A surface that mixes acidic side chains, an arginine and small hydrophobic residues is an awkward thing to bind, because every polar group the antibody covers gives up water and needs something in return. That is the problem posed by this patch of strands and loops on a bacterial CBS domain-containing protein.

Target sequence: MKTVRDVLNATGNEIISIAPHATVFEALRLLARKNVGAVLVMEGDRLVGIMSERDYARKVIMRGKSSKDTPVREIMTSQVLVVTPGSSLEDCMALMADKNIRHLPVVKEGEVSGVISIRDVVKALVAEKRRG

Starting antibody Fv: VH: QVQLVQSGAEVKKPGASVKVSCKGSGYTFTEHFMHWVRQAPGQRLEWIGEIFPDSGNTKYNQKFKGRVTLTVDISASTAYMELSSLRSEDTAVYYCARGKGAIPSSYFDIWGQGTLVTVSS VL: DVVMTQSPLSLPVTPGEPASISCRSSQSLLLSNNINLLNWYLQKPGQSPQLLIYGAISRASGVPDRFSGSGSGTDFTLKISRVEAEDVGVYYCMQSLQTPLTFGQGTKVEIK

Backbone model:
């Protein structure tokens, strides 16, 4: 049975983050540069939110706001759900489906240790099923 | 080597204010929340509030709202807690503590030595 | 506010014997992924509190392995497998799920 740790080992665990006072424009540049769909919002070692391309579309573009004038704190998801390296991929999938989210930060021993996406989880689950 | 060193004991009259300092060393001061906690004689520990030094953002225990102000001096790596309109019930040891932990948690891995504030009635 | 309740409030112990301290919260401290936002501190006589356990189960750096934390949701336990003289003091649990952060009443551990 595969776990979050197995997925992070295969895909990497670089932490891509931004400060809550940074602009949405800065966050979008970081997303594009790192080729990821979401960025963690952090104050020091504290994870205070997550911002996705979906958040930008729904909370900035659809509301007629400027990404250069809007701080990330204003549009981020601040009630962030997390998983651990030992969490099962099935539990991650269930959580993502139930909460309609595509990214989960991974926390190990009180610190952020990575991020997993629904794409990563689905790929790993599909690969596991084919072997069995 | 990580240390939090607090200012000395204070004796105050009711209605006065007190400002306690907490100097951090051995770590990057702006990267961690600073918390304040007090302990009245024979009582449990009581959380006062927190501040993130880089932004100055604060959260306060509502019990102290309007009477407590948390500030920092980044250049001196020092946090301050000011408590106004002192009452005899404010007699306590006041601690600063460094916060660690992702979300939504904080645990306090390093504590200052404590500052006794006595409010004589 | 989340109310934290410890038992017992006083725990006389004999060195070499085990000790156990209970902490109960008025609401669940469990996040949706098996992380419990419960911490344990020890305040030795005349000293500041020091961190023992964070996340209900994780020992802080330098804490001896005779200390262990367990529990989930609303019920938590700190165990000392073999009490030593240096373990005397007041033990506090603290929740960090929501502000204000709140502590238990404390459990005073002392040698019989």
């Amino acid at each position: 049975m595969k776990t979050v740790r197995d997925v992070l080992n295969a895909t990497g665990n670089e932490i891509i983050s931004i400060a809550p006072h940074a602009t949405v424009f800065e966050a979008l540049r970081l997303l594009a540069r790192k080729n990821v769909g979401a960025v963690l919002v952090m104050e020091g070692d504290r994870l205070v939110g997550i911002m996705s391309e979906r958040d930008y579309a729904r909370k900035v573009i659809m509301r007629g706001k400027s990404s250069k004038d809007t701080p990330v704190r204003e549009i981020m998801t601040s009630q962030v759900l997390v998983v651990t390296p030992g969490s099962s991929l099935e539990d991650c999938m269930a959580l993502m489906a139930d909460k309609n989210i595509r990214h989960l930060p991974v926390v190990k021993e009180g610190e952020v240790s990575g991020v997993i996406s629904i794409r990563d989880v689905v790929k790993a689950l599909v690969a596991e099923k084919r072997r069995g | 080597q990580v240390q939090l060193v607090q200012s000395g004991a204070e004796v105050k009259k009711p209605g006065a204010s007190v400002k306690v300092s907490c100097k951090g060393s051995g770590y990057t001061f702006t990267e961690h929340f600073m918390h304040w906690v007090r302990q009245a004689p024979g009582q449990r520990l009581e959380w006062i509030g927190e501040i993130f030094p880089d932004s100055g953002n604060t959260k306060y225990n509502q019990k102290f709202k309007g009477r407590v102000t948390l500030t920092v001096d980044i250049s001196a790596s020092t946090a301050y807690m000011e408590l106004s309109s002192l009452r005899s019930e404010d007699t306590a040891v006041y601690y600063c503590a460094r916060g660690k932990g992702a979300i939504p948690s904080s645990y306090f891995d390093i504590w200052g030595q404590g500052t006794l504030v006595t409010v004589s009635s | 506010d989340v109310v934290m309740t410890q038992s017992p409030l006083s725990l006389p112990v004999t060195p070499g014997e085990p000790a156990s301290i209970s902490c109960r919260s008025s609401q669940s401290l469990l996040l949706s992924n098996n992380i419990n936002l419960l911490n344990w501190y020890l305040q030795k006589p005349g000293q500041s509190p020091q961190l023992l356990i964070y996340g209900a189960i994780s020992r802080a750096s330098g804490v001896p392995d005779r200390f262990s934390g367990s529990g989930s949701g609303t019920d938590f336990t700190l165990k000392i497998s073999r009490v030593e003289a240096e373990d005397v003091g007041v033990y506090y649990c603290m929740q960090s799920l929501q502000t204000p952060l709140t502590f238990g009443q404390g459990t005073k551990v002392e040698i019989k």

All structures and binding effects here are computed, not measured. HC and LC mark the antibody's heavy and light chains, each numbered sequentially rather than by an antibody scheme. Each mutant is compared with the parent, meaning the best design so far.

## HC I103P

Against the parent, the HC I103P mutant loses heavily on predicted affinity. HC Ile103 in CDR-H3 rests against target Leu47, whereas the proline mutant cannot be placed reliably. Proline probably both shrinks that hydrophobic contact and constrains the loop, so isoleucine stays.

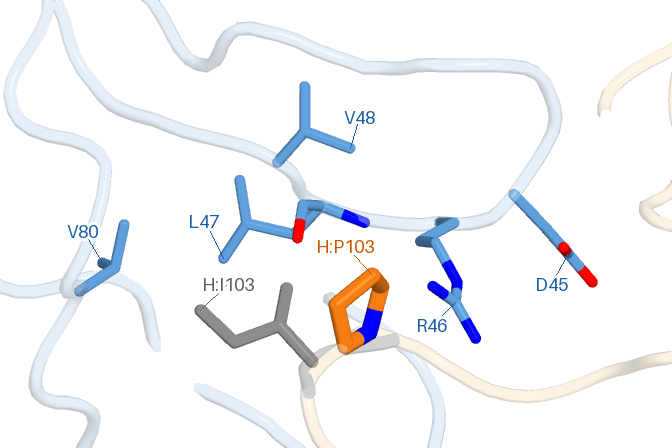
HC I103P near target Arg46, Leu47 and Val80, with the old side chain gray, the new one orange and target residues blue. These views use one predicted model apiece and draw its polar contacts as dashes; only those that persist from model to model count as bonds in the text.

## LC I35Q

Modelled binding under LC I35Q is impaired. LC Ile35 in CDR-L1 packs against target Thr84, while glutamine only grazes target Thr84 and Val107. A flexible amide seems a poor substitute for a branched hydrocarbon here, and the parent is kept.

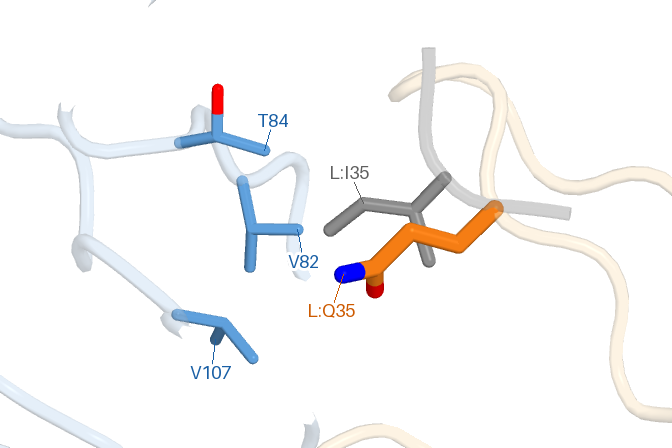
LC I35Q beside target Val82, Thr84 and Val107.

## HC F52Y

Given HC F52Y, predicted binding drops. HC Phe52 in CDR-H2 lies against target Glu43 and Gly44. Tyrosine keeps that packing and adds a hydrogen bond to the Gly44 backbone, which may not repay the cost of stripping water from the hydroxyl. Phenylalanine stays.

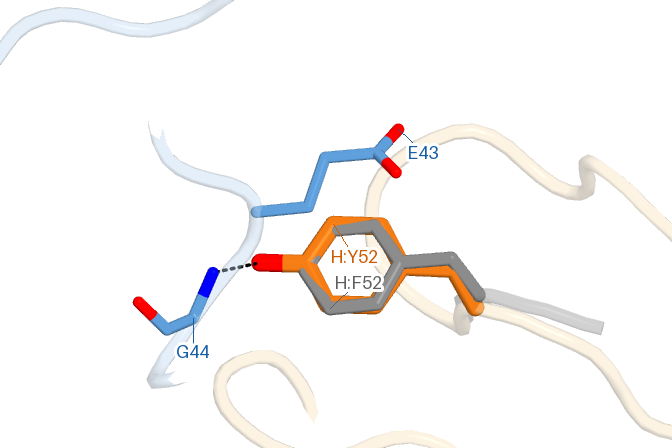
HC F52Y with target Glu43 and Gly44.

## HC S106Y

With HC S106Y, the antibody is expected to grip the target worse. HC Ser106 in CDR-H3 hydrogen-bonds to target Arg46, and tyrosine trades that bond for packing. The arginine apparently prefers a small, well-placed polar partner at this position, so serine remains.

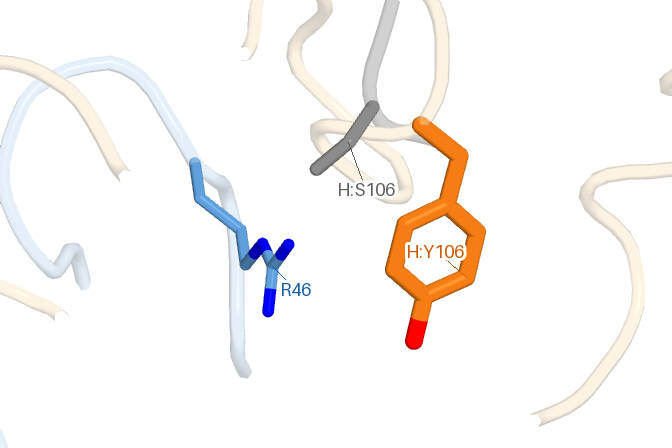
HC S106Y next to target Arg46.

## HC N57R

The HC N57R mutant ties with the parent on computed affinity. HC Asn57 in CDR-H2 hydrogen-bonds to target Glu43. Arginine makes a salt bridge there instead, but also brings positive charge close to target Arg46. Attraction and repulsion plausibly cancel, and the mutation is not kept.

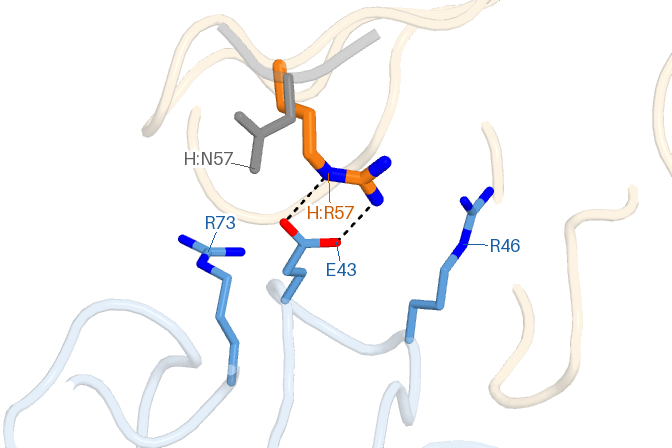
HC N57R among target Glu43, Arg46 and Arg73.

## HC F52H

Predicted binding under HC F52H is severely impaired. Phenylalanine covers target Glu43 and Gly44, but histidine yields no trustworthy complex to inspect. Taken with tyrosine, this suggests that the position needs a nonpolar ring and that aromaticity alone is not enough. The parent stands.

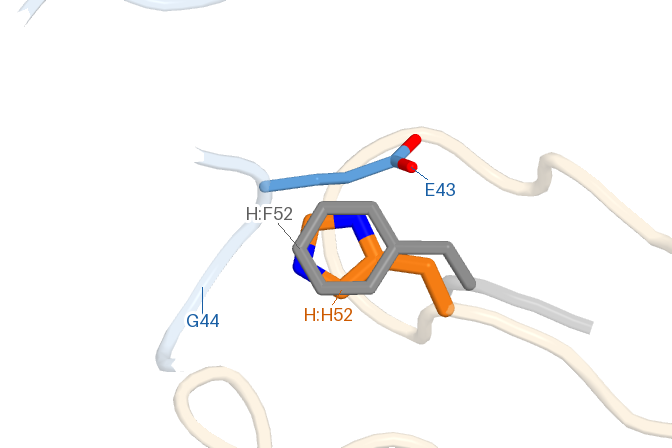
HC F52H alongside target Glu43 and Gly44.

## HC S55P

Given HC S55P, modelled binding drops sharply. HC Ser55 in CDR-H2 only brushes target Glu43, so lost contact hardly explains this, and the mutant's placement is uncertain. Proline may distort the loop that presents HC Phe52 and Asn57. Serine is retained.

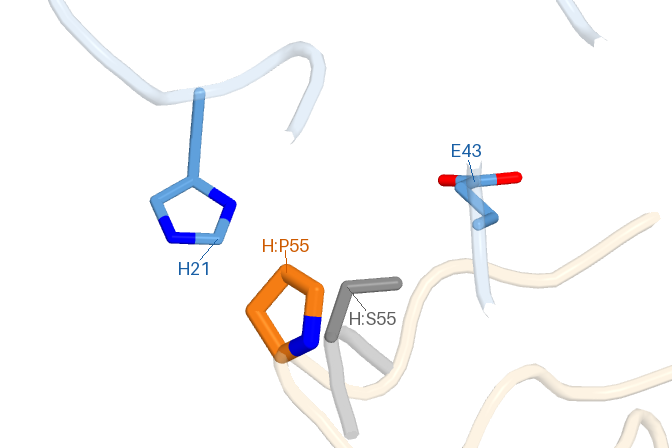
HC S55P near target His21 and Glu43.

## HC E50L

With HC E50L, the predicted grip is far worse. HC Glu50 in CDR-H2 forms a salt bridge with target Arg46, and no convincing binding mode emerges with leucine. The likely problem is covering the arginine without a countercharge, so glutamate stays.

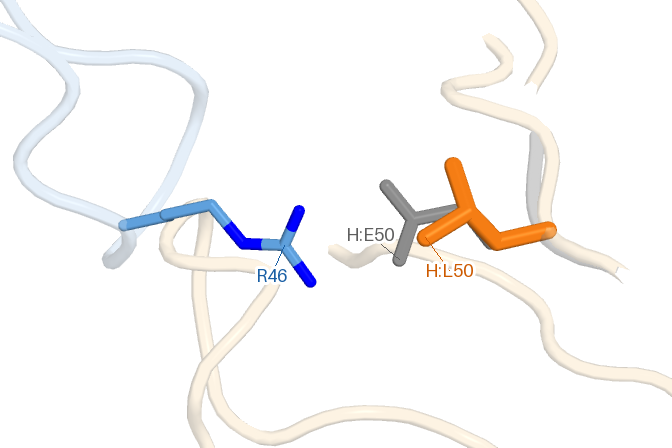
HC E50L laid onto the parent's pose, beside target Arg46.

## LC S58N

Against the parent, LC S58N wins on predicted affinity. LC Ser58 in CDR-L2 has no lasting target contact, while asparagine just reaches target Glu109. Elsewhere, HC Ser105 gains a hydrogen bond to target Arg46. The benefit could come from the longer polar side chain or from a small shift across the interface. This mutant becomes the parent.

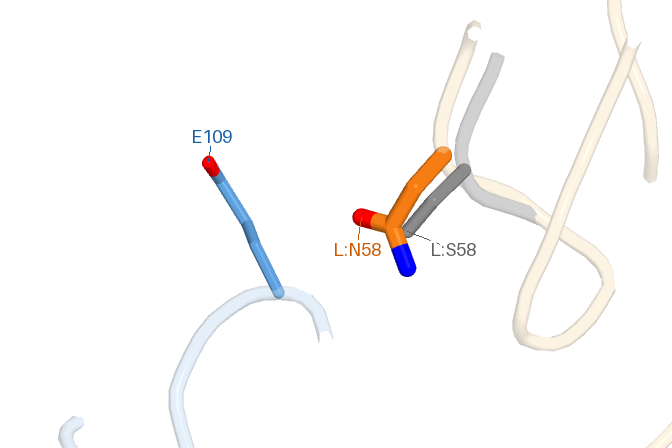
LC S58N with target Glu109.

## HC F33E

Computed binding under HC F33E is badly impaired. HC Phe33 in CDR-H1 packs against target Glu43 and Arg46, and the glutamate mutant has no dependable bound model. An acid might look like a partner for Arg46, but it removes the ring's broad surface and may repel Glu43. The mutation is dropped.

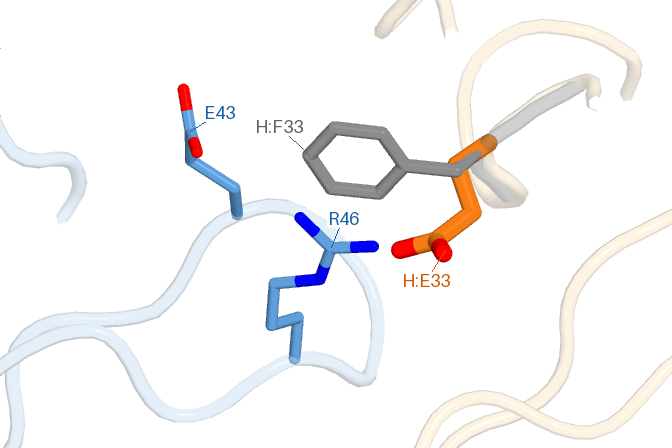
HC F33E superimposed on the parent's pose, with target Glu43 and Arg46.

## HC D54K

Given HC D54K, predicted binding stays level. Neither aspartate nor lysine at this CDR-H2 position engages the target steadily, which may be why charge reversal is tolerated. The backbone hydrogen bond from HC Glu31 to target Asp45 disappears, as does the bond from HC Ser105 to target Arg46, without evident net cost. The parent is unchanged.

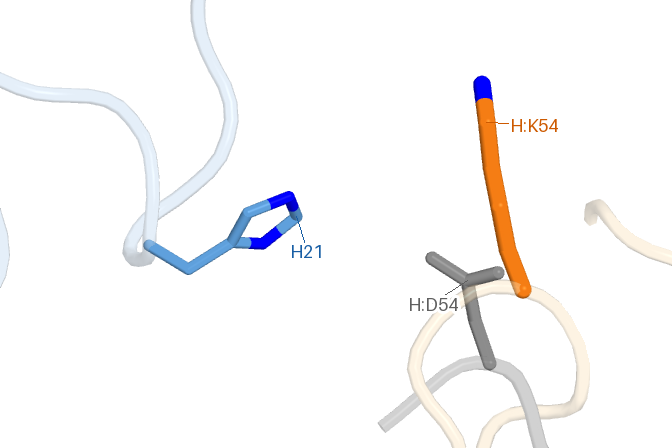
HC D54K and target His21.

## LC T99F

With LC T99F, the antibody is predicted to grip the target better. LC Thr99 in CDR-L3 makes no consistent contact, and phenylalanine only skims target Arg46. Meanwhile, hydrogen bonds are lost from HC Glu31 to target Asp45, HC Ser105 to target Arg46, and LC Tyr54 to target Glu109. The contacts do not explain the gain, though the ring might fill space near the arginine. It is carried forward with LC S58N.

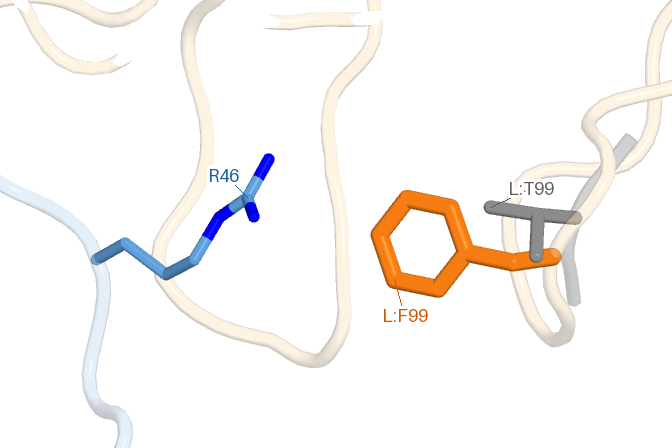
LC T99F beside target Arg46.

## LC S32G

The LC S32G mutant ties with the parent on modelled affinity. LC Ser32 in CDR-L1 hydrogen-bonds to the backbone of target Val82. Glycine gives that up, and HC Ile103 loses its packing against target Val107. A new hydrogen bond from LC Asn34 to target Thr84 may compensate. Serine stays.

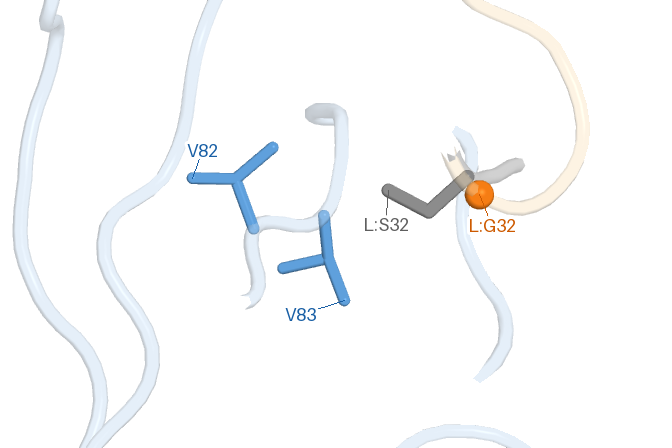
LC S32G near target Val82 and Val83.

## HC F52N

Predicted binding under HC F52N is greatly impaired. A small amide replaces the ring lying over target Glu43 and Gly44, and the complex can no longer be modelled with confidence. Tyrosine, histidine and asparagine are all more polar than phenylalanine, which may be their shared flaw. The parent is kept.

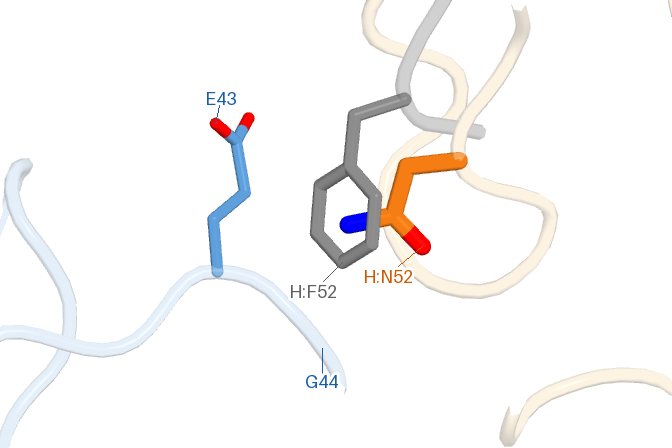
HC F52N next to target Glu43 and Gly44.

## LC I35T

Given LC I35T, computed binding drops. In this parent, LC Ile35 packs against target Thr84 and Val107, whereas threonine scarcely reaches Thr84. LC Asn33 gains packing with target Val82 and Thr84, but HC Ile103 loses target Val107. As with glutamine, reduced hydrophobic surface is the likely cause, so isoleucine remains.

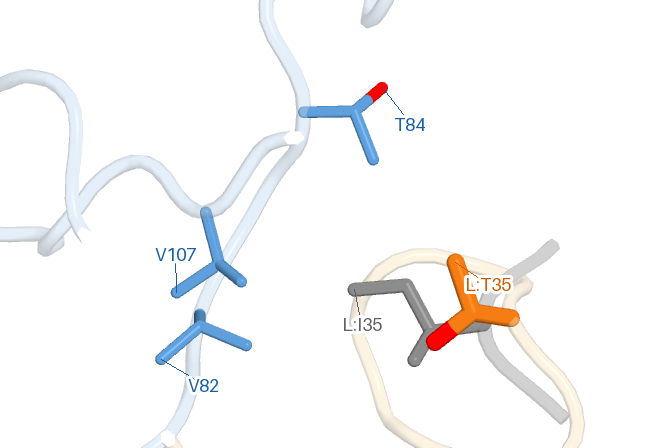
LC I35T with target Val82, Thr84 and Val107.

## HC A102G

With HC A102G, the modelled grip is worse. HC Ala102 in CDR-H3 makes backbone-to-backbone hydrogen bonds with target Leu47 and Gly110 and packs against target Glu111. Glycine keeps only the Leu47 bond, and HC Ile103 loses target Val82, although HC Lys100 gains a salt bridge to target Glu111. The methyl group probably helps hold the loop in register, and alanine stays.

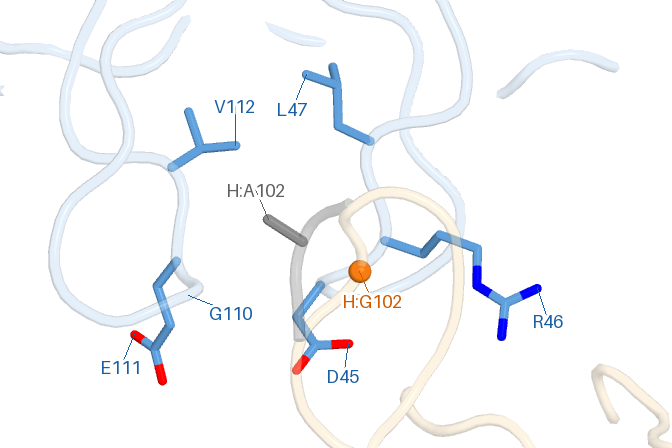
HC A102G among target Leu47, Gly110 and Glu111.

## LC L31Y

Against the parent, LC L31Y wins on predicted affinity. LC Leu31 in CDR-L1 makes only glancing contact with target Val82. Tyrosine packs against it and hydrogen-bonds to the backbone of target Val80, so both ring and hydroxyl appear useful. LC Tyr54 also regains its bond to the target Glu109 backbone, while HC Ile103 loses target Val107. The mutation is kept.

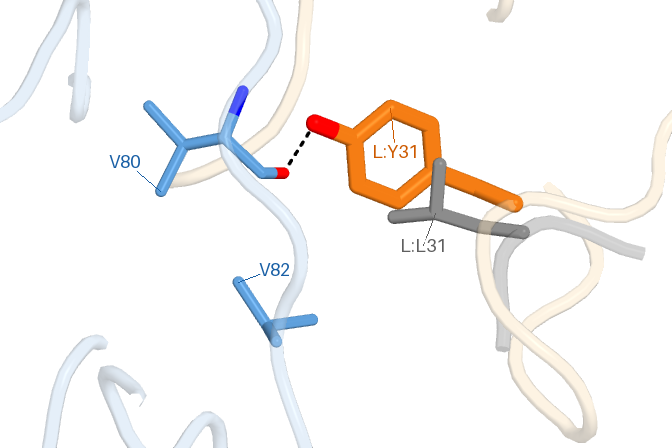
LC L31Y beside target Val80 and Val82.

## The overall best and what the target wants

The best design carries LC S58N+T99F+L31Y and ranks far above the start in predicted binding, with a confidently modelled interface.

Its sequence: VH: QVQLVQSGAEVKKPGASVKVSCKGSGYTFTEHFMHWVRQAPGQRLEWIGEIFPDSGNTKYNQKFKGRVTLTVDISASTAYMELSSLRSEDTAVYYCARGKGAIPSSYFDIWGQGTLVTVSS VL: DVVMTQSPLSLPVTPGEPASISCRSSQSLLYSNNINLLNWYLQKPGQSPQLLIYGAINRASGVPDRFSGSGSGTDFTLKISRVEAEDVGVYYCMQSLQFPLTFGQGTKVEIK

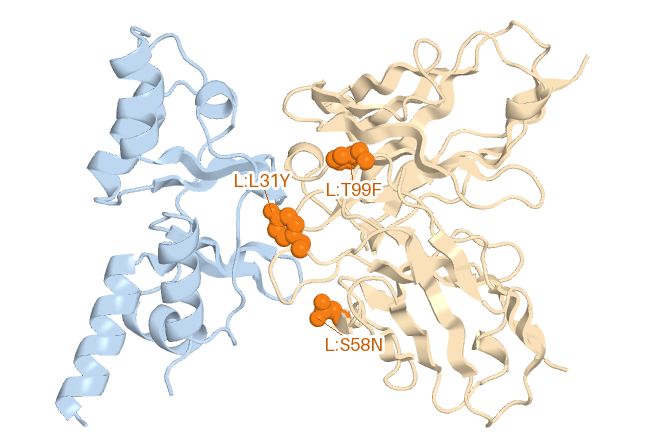
The whole final complex, with the target pale blue, the antibody pale orange and side chains that differ from the start as orange spheres.

Around target Glu43, Gly44 and Arg46, the predictions favor nonpolar rings at HC Phe33 and Phe52, a countercharge at HC Glu50 and a small hydrogen-bonding partner at HC Ser106. Phenylalanine at LC 99 is also favored, for less clear reasons. In CDR-H3, they favor HC Ala102 for pairing with the target backbone and HC Ile103 for covering target Leu47.

Across target Val80, Val82, Thr84 and Val107, the models prefer a hydrogen-bonding ring at LC Tyr31 and a branched hydrophobic side chain at LC Ile35. Target Glu109 is met by LC Asn58 and the framework residue LC Tyr54. The mutations tried at HC 54, HC 57 and LC 32 make little predicted difference.

The predictions argue against proline at HC 55 or 103, glycine at HC 102, loss of the acid at HC 50, and polar replacements at HC 33, HC 52 or LC 35. They also suggest weighing any new hydrogen bond or salt bridge against the water it displaces and the charges beside it.